Designing a minibinder against a Gcp-like domain

The target is a Gcp-like domain-containing protein from Mycoplasmatota, and the sequence used may be just one domain of it. Its binding site is a largely hydrophobic, helical surface with charged residues around the edge.

Target sequence: MKLFLDTSSEDFLLLLIDENNKIIDNIFYSSYKKKVNLIVDSFKEILKKNNFKVSDLSSLYTNIGPGFFTGTRSSLVFFRTLAMINKLDVYTCTSFDILEKQNQSENLYLDAQGGSAYHFKKSSKNIEVINNFEGILNKINYNDLVINWDYYKNIFIKTDKKNLLDLSVLYIKKPQIGEKK

The starting binder has 69 residues and meets the site with two helices: DEDDEELEEIDDEAFDTVEERIAQFLKENPPSSNPEKMIKAFLRLFEILVNGLEKFIKALKKKLKKKKN

Folding the sequences together gives this model.
């Protein structure tokens, strides 16, 4: 069994996936920002509901951002620690790895909070922060991950188990006042 | 409802404490023949640390709002 966890935005998604990449179950919450313990509660719930143990897991999949930093760090630390205890494989993607599969635009924009946006340029693969962003923000469609997991399975990169402690979320430095990128 | 989004940047340093405590937990509990017991202990630790962080951030936000007003 495999798990995917994404807490990089205001939404929460936990997917249970079999070894044939078939979706078995999911837990989704829209706008979860006041449920910091949602990770542990959802993890316990999906194991209990589907009658399986952590020992039945083979691999863990998560989004390392960019996005809501505390949420993204929380899910990475949670999965990394589970993997270290139970010798599981860890796979990661970025928020824009997902969004690129959903939107063909050259320029993509994710909420960086505080009126800023993460700007992704498809042609260069460059990510930067734009302060005082007044355009339209994109949003990851998590229902499509629930329905079409097989379409996304190859965007992930495996982390060697010896390097798990060095695994970190994707941090994009915000421009200082008077600086531009 | 708006406050949680504006403090994401401040959470970096506070969350470092969570990572340090989890790293210490792993150091004190080397691999054993009973990973199920270790998983249960970790789930409890994670809940305590994340709940403690949330309370701290809420208290800090409250103090910052009072200074602005």
């Amino acid at each position: 069994m495999k798990l995917f966890l994404d807490t990089s935005s205001e939404d929460f998604l936990l997917l249970l996936i079999d070894e044939n990449n078939k979706i078995i179950d999911n837990i989704f919450y829209s706008s979860y920002k006041k449920k910091v313990n949602l990770i542990v509660d959802s993890f316990k719930e999906i194991l209990k509901k589907n009658n399986f143990k952590v020992s039945d897991l083979s691999s863990l999949y998560t989004n390392i951002g960019p996005g809501f930093f505390t949420g993204t760090r929380s899910s990475l630390v949670f999965f990394r620690t589970l993997a270290m205890i139970n010798k599981l494989d860890v796979y990661t993607c970025t928020s824009f790895d997902i969004l690129e599969k959903q939107n063909q635009s050259e320029n993509l924009y994710l909420d960086a909070q505080g009126g800023s946006a993460y700007h992704f340029k498809k042609s260069s693969k460059n990510i930067e922060v734009i302060n005082n962003f007044e355009g339209i923000l994109n949003k990851i469609n998590y229902n499509d991950l629930v329905i079409n997991w097989d379409y996304y399975k190859n965007i992930f990169i495996k982390t060697d188990k010896k390097n798990l402690l060095d695994l970190s979320v994707l941090y994009i430095k915000k421009p200082q006042i008077g600086e531009k990128k | 409802d708006e406050d949680d989004e504006e403090l994401e940047e401040i959470d970096d340093e506070a969350f470092d404490t969570v990572e340090e405590r989890i790293a210490q937990f792993l150091k004190e509990n080397p691999p054993s023949s009973n990973p199920e017991k270790m998983i249960k202990a970790f789930l409890r630790l994670f809940e305590i640390l994340v709940n403690g962080l949330e309370k701290f951030i809420k208290a800090l936000k409250k103090k910052l709002k009072k200074k602005k007003n």

The binder's first helix runs past the target's F69, R73, V77, R80 and T81, while the second covers the target's V36, V40, F78 and I85. All structures and outcomes here come from computation, not measurement, and real binding may differ. Mutations are always in the binder, and each variant is built on, and compared with, the best design so far.

We begin with E9D/E19Q. Binder E9 has no steady contact, while E19 forms salt bridges with the target's R73 and R80 and rests on V77. Following these mutations, the complex is predicted to be less stable, so they are dropped. Q19 keeps V77 and hydrogen-bonds to R80, but both salt bridges go, as does the one from binder D16 to R73. D9 only grazes the target. A neutral amide is probably a poor substitute for an acid between two arginines.

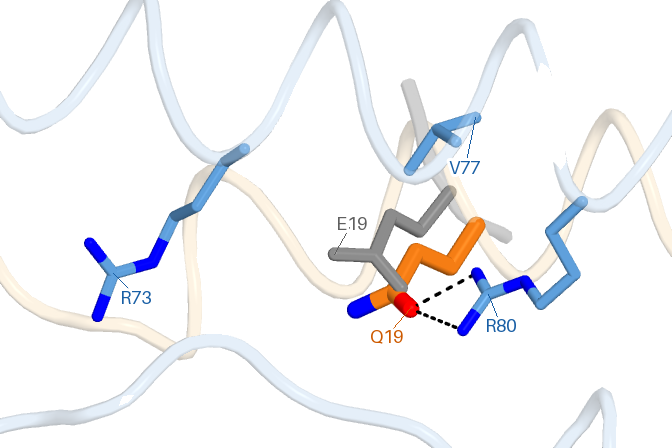
E19Q with the target's R73, V77 and R80, showing the old side chain in gray, the new one in orange and target residues in blue. Only one of the repeated predictions is pictured each time, with dashes for its possible hydrogen bonds; the text follows the consensus of the predictions, so the two can differ.

In D12Q/F46V, the original D12 touches the target's F69 and makes a backbone hydrogen bond to R73, and F46 lies against V40, S74 and F78. With this pair, the binder may well bind far less avidly. No reliable pose emerges, so new contacts cannot be read. Shrinking a ring to valine could leave a hydrophobic cavity, though neither mutation is tested alone.

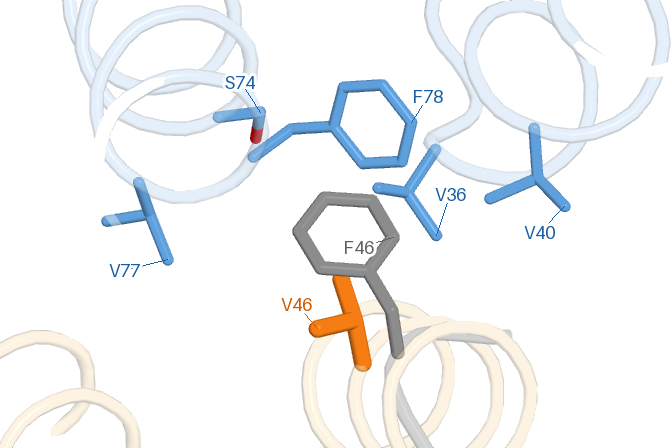
F46V with the target's V36, V40, S74, V77 and F78.

E5D/P35Q alters two peripheral residues: E5 brushes the target's Q113, and P35 its I85 and N86. The predicted effect on binding is neutral, and the starting design stays. D5 has no steady partner, and Q35 hydrogen-bonds to the backbone of target I85. An extra hydrogen bond need not pay, since polar groups can also bond to water.

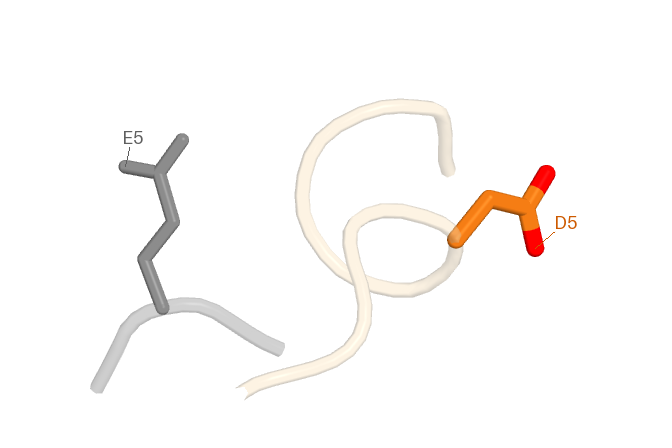
E5D, with the old binder laid onto the new pose and no target residue near enough to draw.

E8D/F15Y changes the first helix, where E8 touches the target's F69 and hydrogen-bonds to its backbone, and F15 covers T70, R73, S74 and V77. The modelled complex is less stable. D8 trades F69 for a salt bridge with target K174. Y15 hydrogen-bonds to S74 but leaves V77, and binder E19 loses its bridge to R80. The new polar contacts apparently fail to repay these losses.

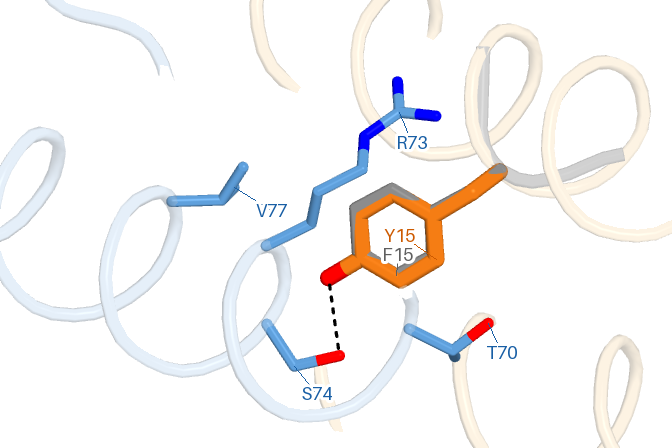
F15Y with the target's T70, R73, S74 and V77.

Next is F25M/L26Y. Binder F25 only skims the target's I85, whereas L26 nestles against T81, M84 and I85. This variant is expected to bind far less avidly. M25 has no steady contact, and Y26 retains only I85. The larger, more polar tyrosine may fit poorly in a hydrophobic patch that suits leucine.

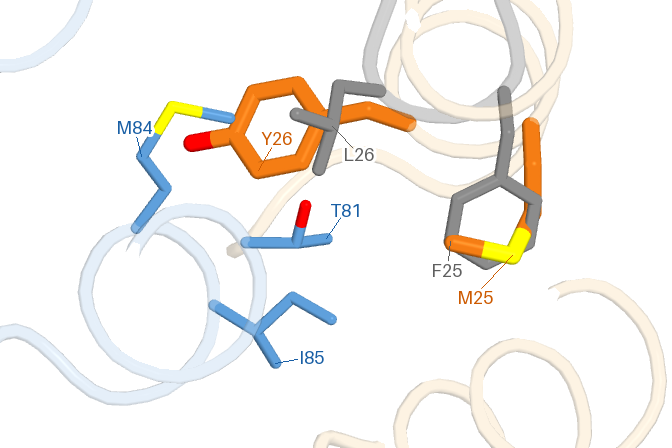
L26Y and F25M with the target's T81, M84 and I85.

D4F/I39T/V50I spans both helices. Binder D4 has no steady partner, binder I39 touches the target's V54 and I85, and V50 meets V36. The predicted effect is favorable, and this becomes the best design so far. F4 now lies on the target's Q113 and G114, T39 exchanges hydrophobic packing for a hydrogen bond to N86, and I50 stays on V36 with a larger side chain. Each could help, but their shares cannot be separated.

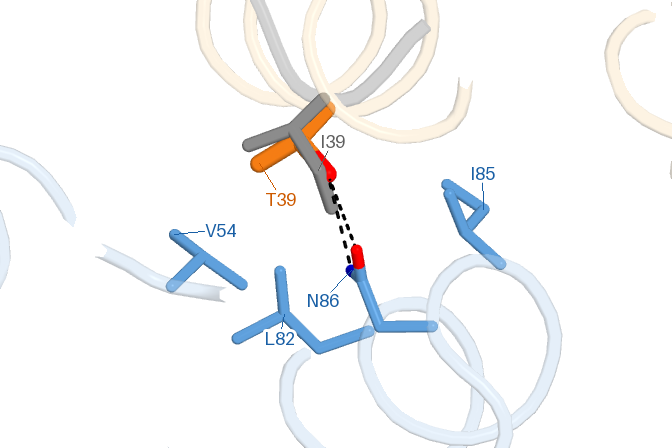
I39T with the target's V54, L82, I85 and N86.

D1S/F4W replaces the terminal D1, which makes no steady contact, and the F4 that sits on the target's Q113 and G114. The complex is predicted to be about equally stable, so neither mutation is kept. Neither S1 nor W4 holds on to the target. That the contact can go at no clear cost suggests that F4 is not a major anchor.

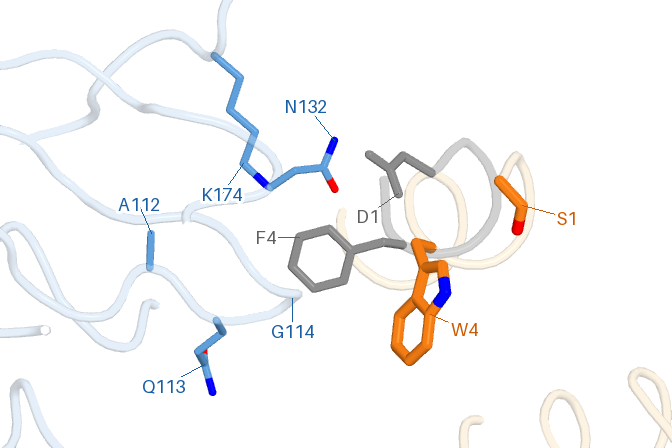
F4W and D1S with the target's A112, Q113, G114, N132 and K174.

In L26W/F42H, the outgoing L26 touches the target's T81 and M84, and F42 sits among F78, T81, L82 and I85. Predicted binding is far weaker, and the model cannot place the binder with confidence. Tryptophan may crowd the space leucine fills, and polar histidine may be ill suited to the hydrophobic surroundings of F42. Either could account for the result.

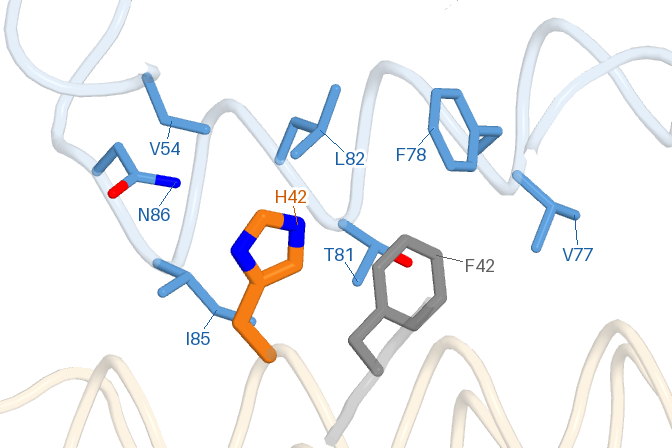
F42H with the target's V54, V77, F78, T81, L82, I85 and N86.

F15M/R21K replaces the ring lying across the target's T70, R73, S74 and V77, along with an arginine that has no steady contact. The computed effect is neutral, and the best design so far is unchanged. M15 reaches only T70 and R73, and K21 stays free. A long, flexible hydrophobic side chain seems able to stand in for the ring.

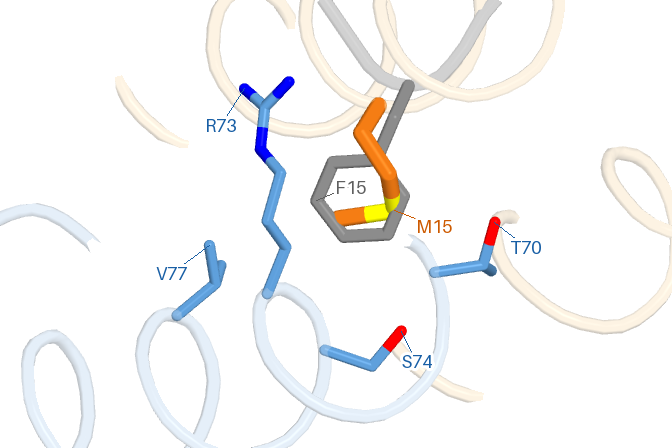
F15M with the target's T70, R73, S74 and V77.

Now consider D12R/A23N. Binder D12 touches the target's F69 and has the backbone hydrogen bond to R73, while A23 has no steady partner. The predicted complex is more stable, and both mutations are carried forward. R12 keeps both contacts despite the reversed charge, as one might expect of packing and a backbone bond. N23 adds a hydrogen bond to target R80, and binder I22 gains V77. These additions may explain the gain, though neither mutation is isolated.

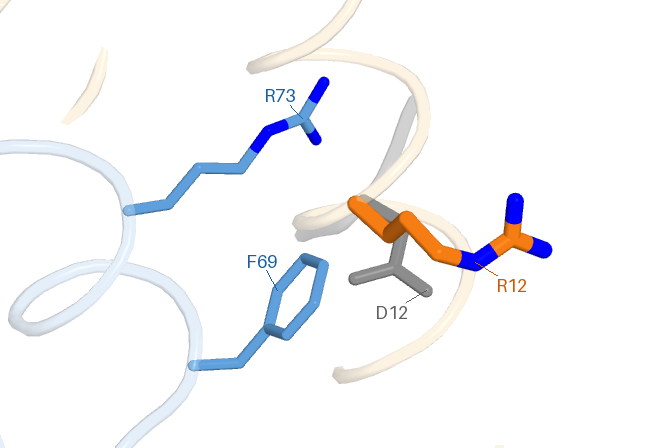
D12R with the target's F69 and R73.

F15T/E19D/L26H changes three first-helix contacts: F15 on the target's T70, R73, S74 and V77, E19 on R73, R80 and V77, and L26 on T81, M84 and I85. The binder may well bind far less avidly. T15 hydrogen-bonds to R73 but leaves S74 and V77. D19 keeps both salt bridges but also leaves V77, and H26 loses I85. Binder N23 loses its bond to R80 too. Salt bridges apparently cannot make up for so much lost hydrophobic packing.

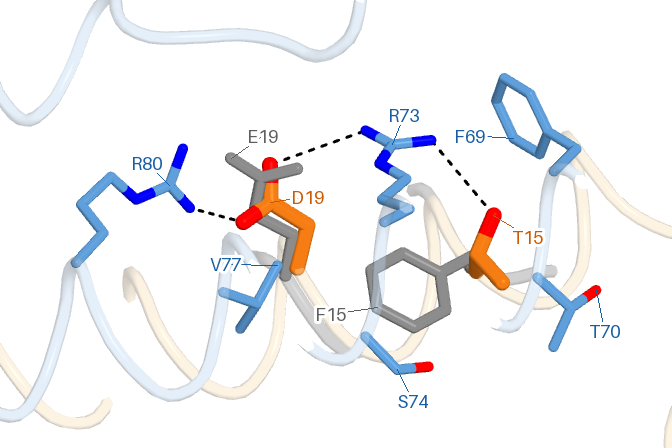
F15T and E19D with the target's F69, T70, R73, S74, V77 and R80.

D11K/E54V removes two acids. Binder D11 touches and hydrogen-bonds to the target's T70, and E54 lightly brushes K34, K35 and V36. The predicted effect is favorable, giving a new best design so far. Binder V54 packs against target K34, perhaps using the nonpolar stem of the lysine. Yet K11 hardly reaches T70, binder K58 comes near the like-charged K34, and the links from binder E8 to K174 and N23 to R80 vanish. The contacts do not readily explain this gain.

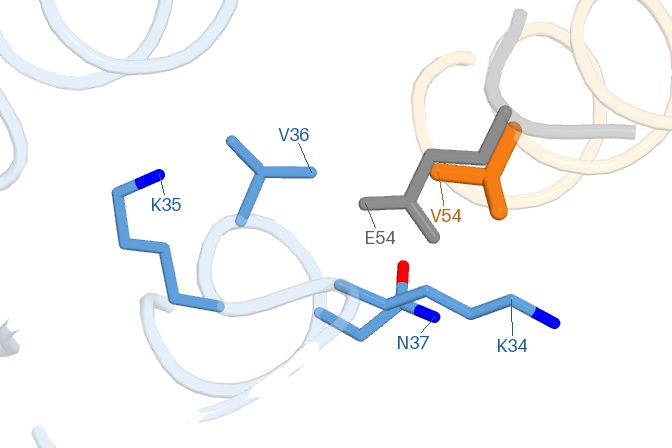
E54V with the target's K34, K35, V36 and N37.

In F15A/I22S/K67L, the original F15 now covers the target's R73, S74 and V77, I22 touches V77 and T81, and K67 has no steady contact. The modelled complex is less stable. A15 touches F69 instead, S22 only grazes its former partners, and L67 stays free. Binder N23 regains its bond to R80, but the small side chains probably leave V77 poorly covered.

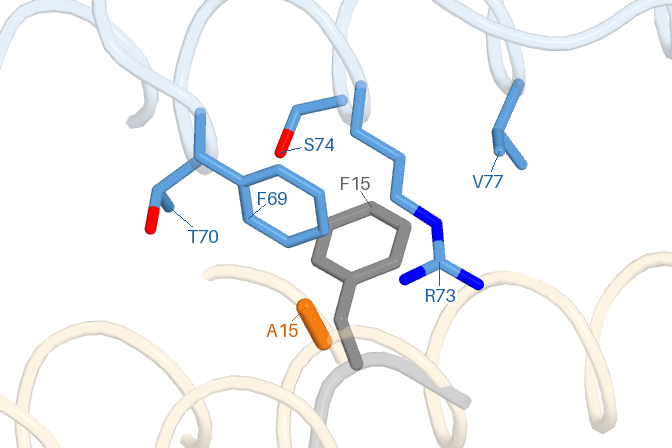
F15A with the target's F69, T70, R73, S74 and V77.

F15A/I22S makes the same two changes to the residues around the target's V77, leaving binder K67 alone. This variant is also expected to bind less avidly than the best design so far. A15 and S22 make only glancing contacts. The pair is thus enough to cause a predicted loss without K67L, although we cannot divide that loss between them.

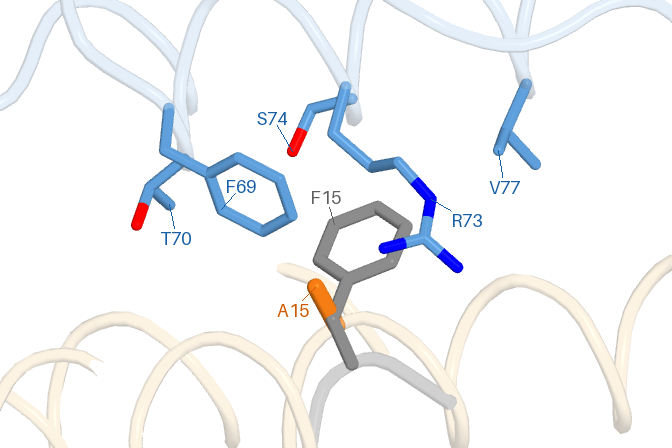
F15A, in the variant retaining binder K67, with the target's F69, T70, R73, S74 and V77.

F15R/P31A replaces the ring on the target's R73, S74 and V77 and a loop proline that brushes M84 and I85. The predicted effect is strongly detrimental. The binder shifts, R15 finds no steady partner, and binder F4 and R12 lose G114 and F69 respectively. A31 does form a backbone-to-backbone hydrogen bond with target I85. Repulsion between R15 and target R73 is a plausible cause, though the loop change may contribute.

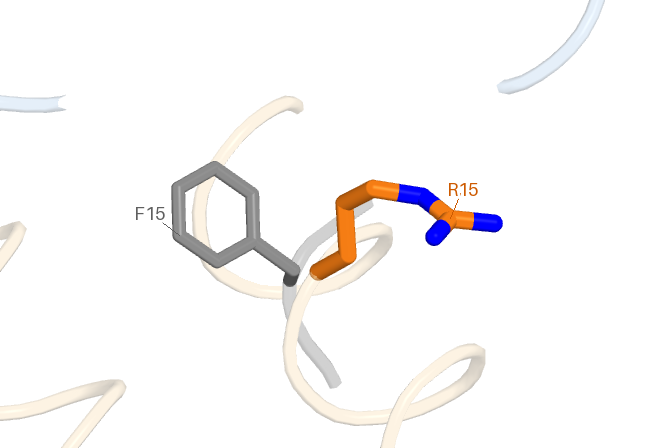
F15R, with the old binder laid onto the new pose and no target residue near enough to draw.

R12Q/P31G changes that same lightly touching proline, together with R12, which meets the target's F69 and has the backbone bond to R73. The computed stability is about the same, so the mutations are not kept. Q12 retains F69 without the hydrogen bond, and G31 has no steady contact. Neither the charge nor the proline seems essential, which points to F46V and F15R as the likelier causes of the losses in their respective pairs.

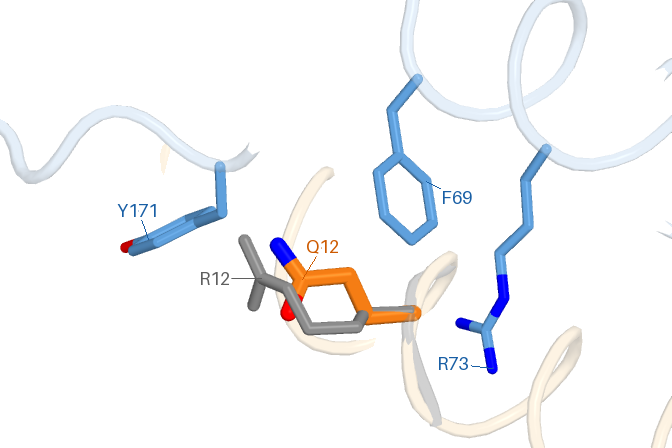
R12Q with the target's F69, R73 and Y171.

F15E/F42W/F46Y alters three binder rings. F15 lies on the target's R73, S74 and V77, F42 on its F78, T81, L82 and I85, and F46 on its I39, V40, S74 and F78. Predicted binding is far weaker, with no dependable pose. A charge against V77, extra bulk at position 42 or a buried hydroxyl at 46 could each be responsible.

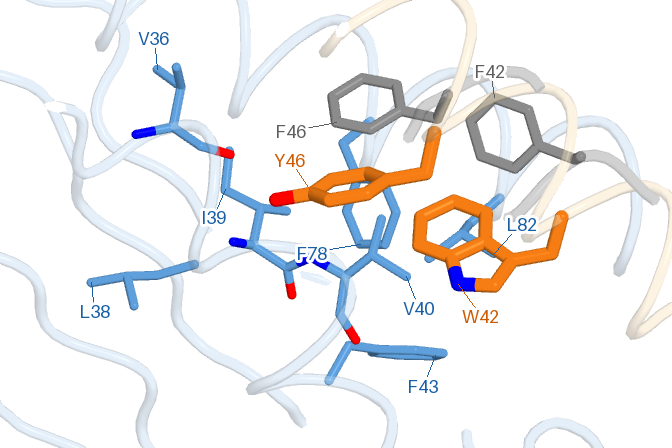
F42W and F46Y, with the variant laid onto the earlier design's pose, beside the target's V36, L38, I39, V40, F43, F78 and L82.

The best design overall carries D4F/D11K/D12R/A23N/I39T/V50I/E54V. It has a confidently modelled interface and is predicted to bind far better than the starting design.

Final sequence: DEDFEELEEIKREAFDTVEERINQFLKENPPSSNPEKMTKAFLRLFEILINGLVKFIKALKKKLKKKKN

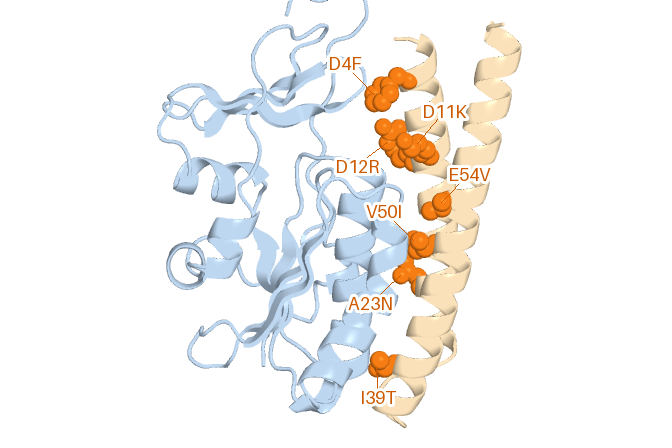
The final complex, with the target in pale blue, the binder in pale orange and side chains that differ from the start as orange spheres.

For this target, the predictions favor a hydrophobic center: binder F42 and F46 around the target's F78, L26 against T81, M84 and I85, and F15 and I22 over V77. Methionine appears tolerable at position 15. Binder M38, L43 and I50 extend this surface, although the first two were never varied. Beside it, acids at binder positions 16 and 19 pair with the target's R73, and glutamate at 19 also reaches both R80 and V77.

The predicted gains come in groups of mutations around this center. They leave a ring at binder position 4 near the target's Q113, a threonine at 39 bonded to N86 and a valine at 54 against K34, none with individual credit. The predictions argue against small or polar replacements at 15 and 22, a positive charge at 15, losing the acid at 19, rings at 26, and changing the phenylalanines at 42 and 46, with the caution that each of these was tried only alongside other mutations.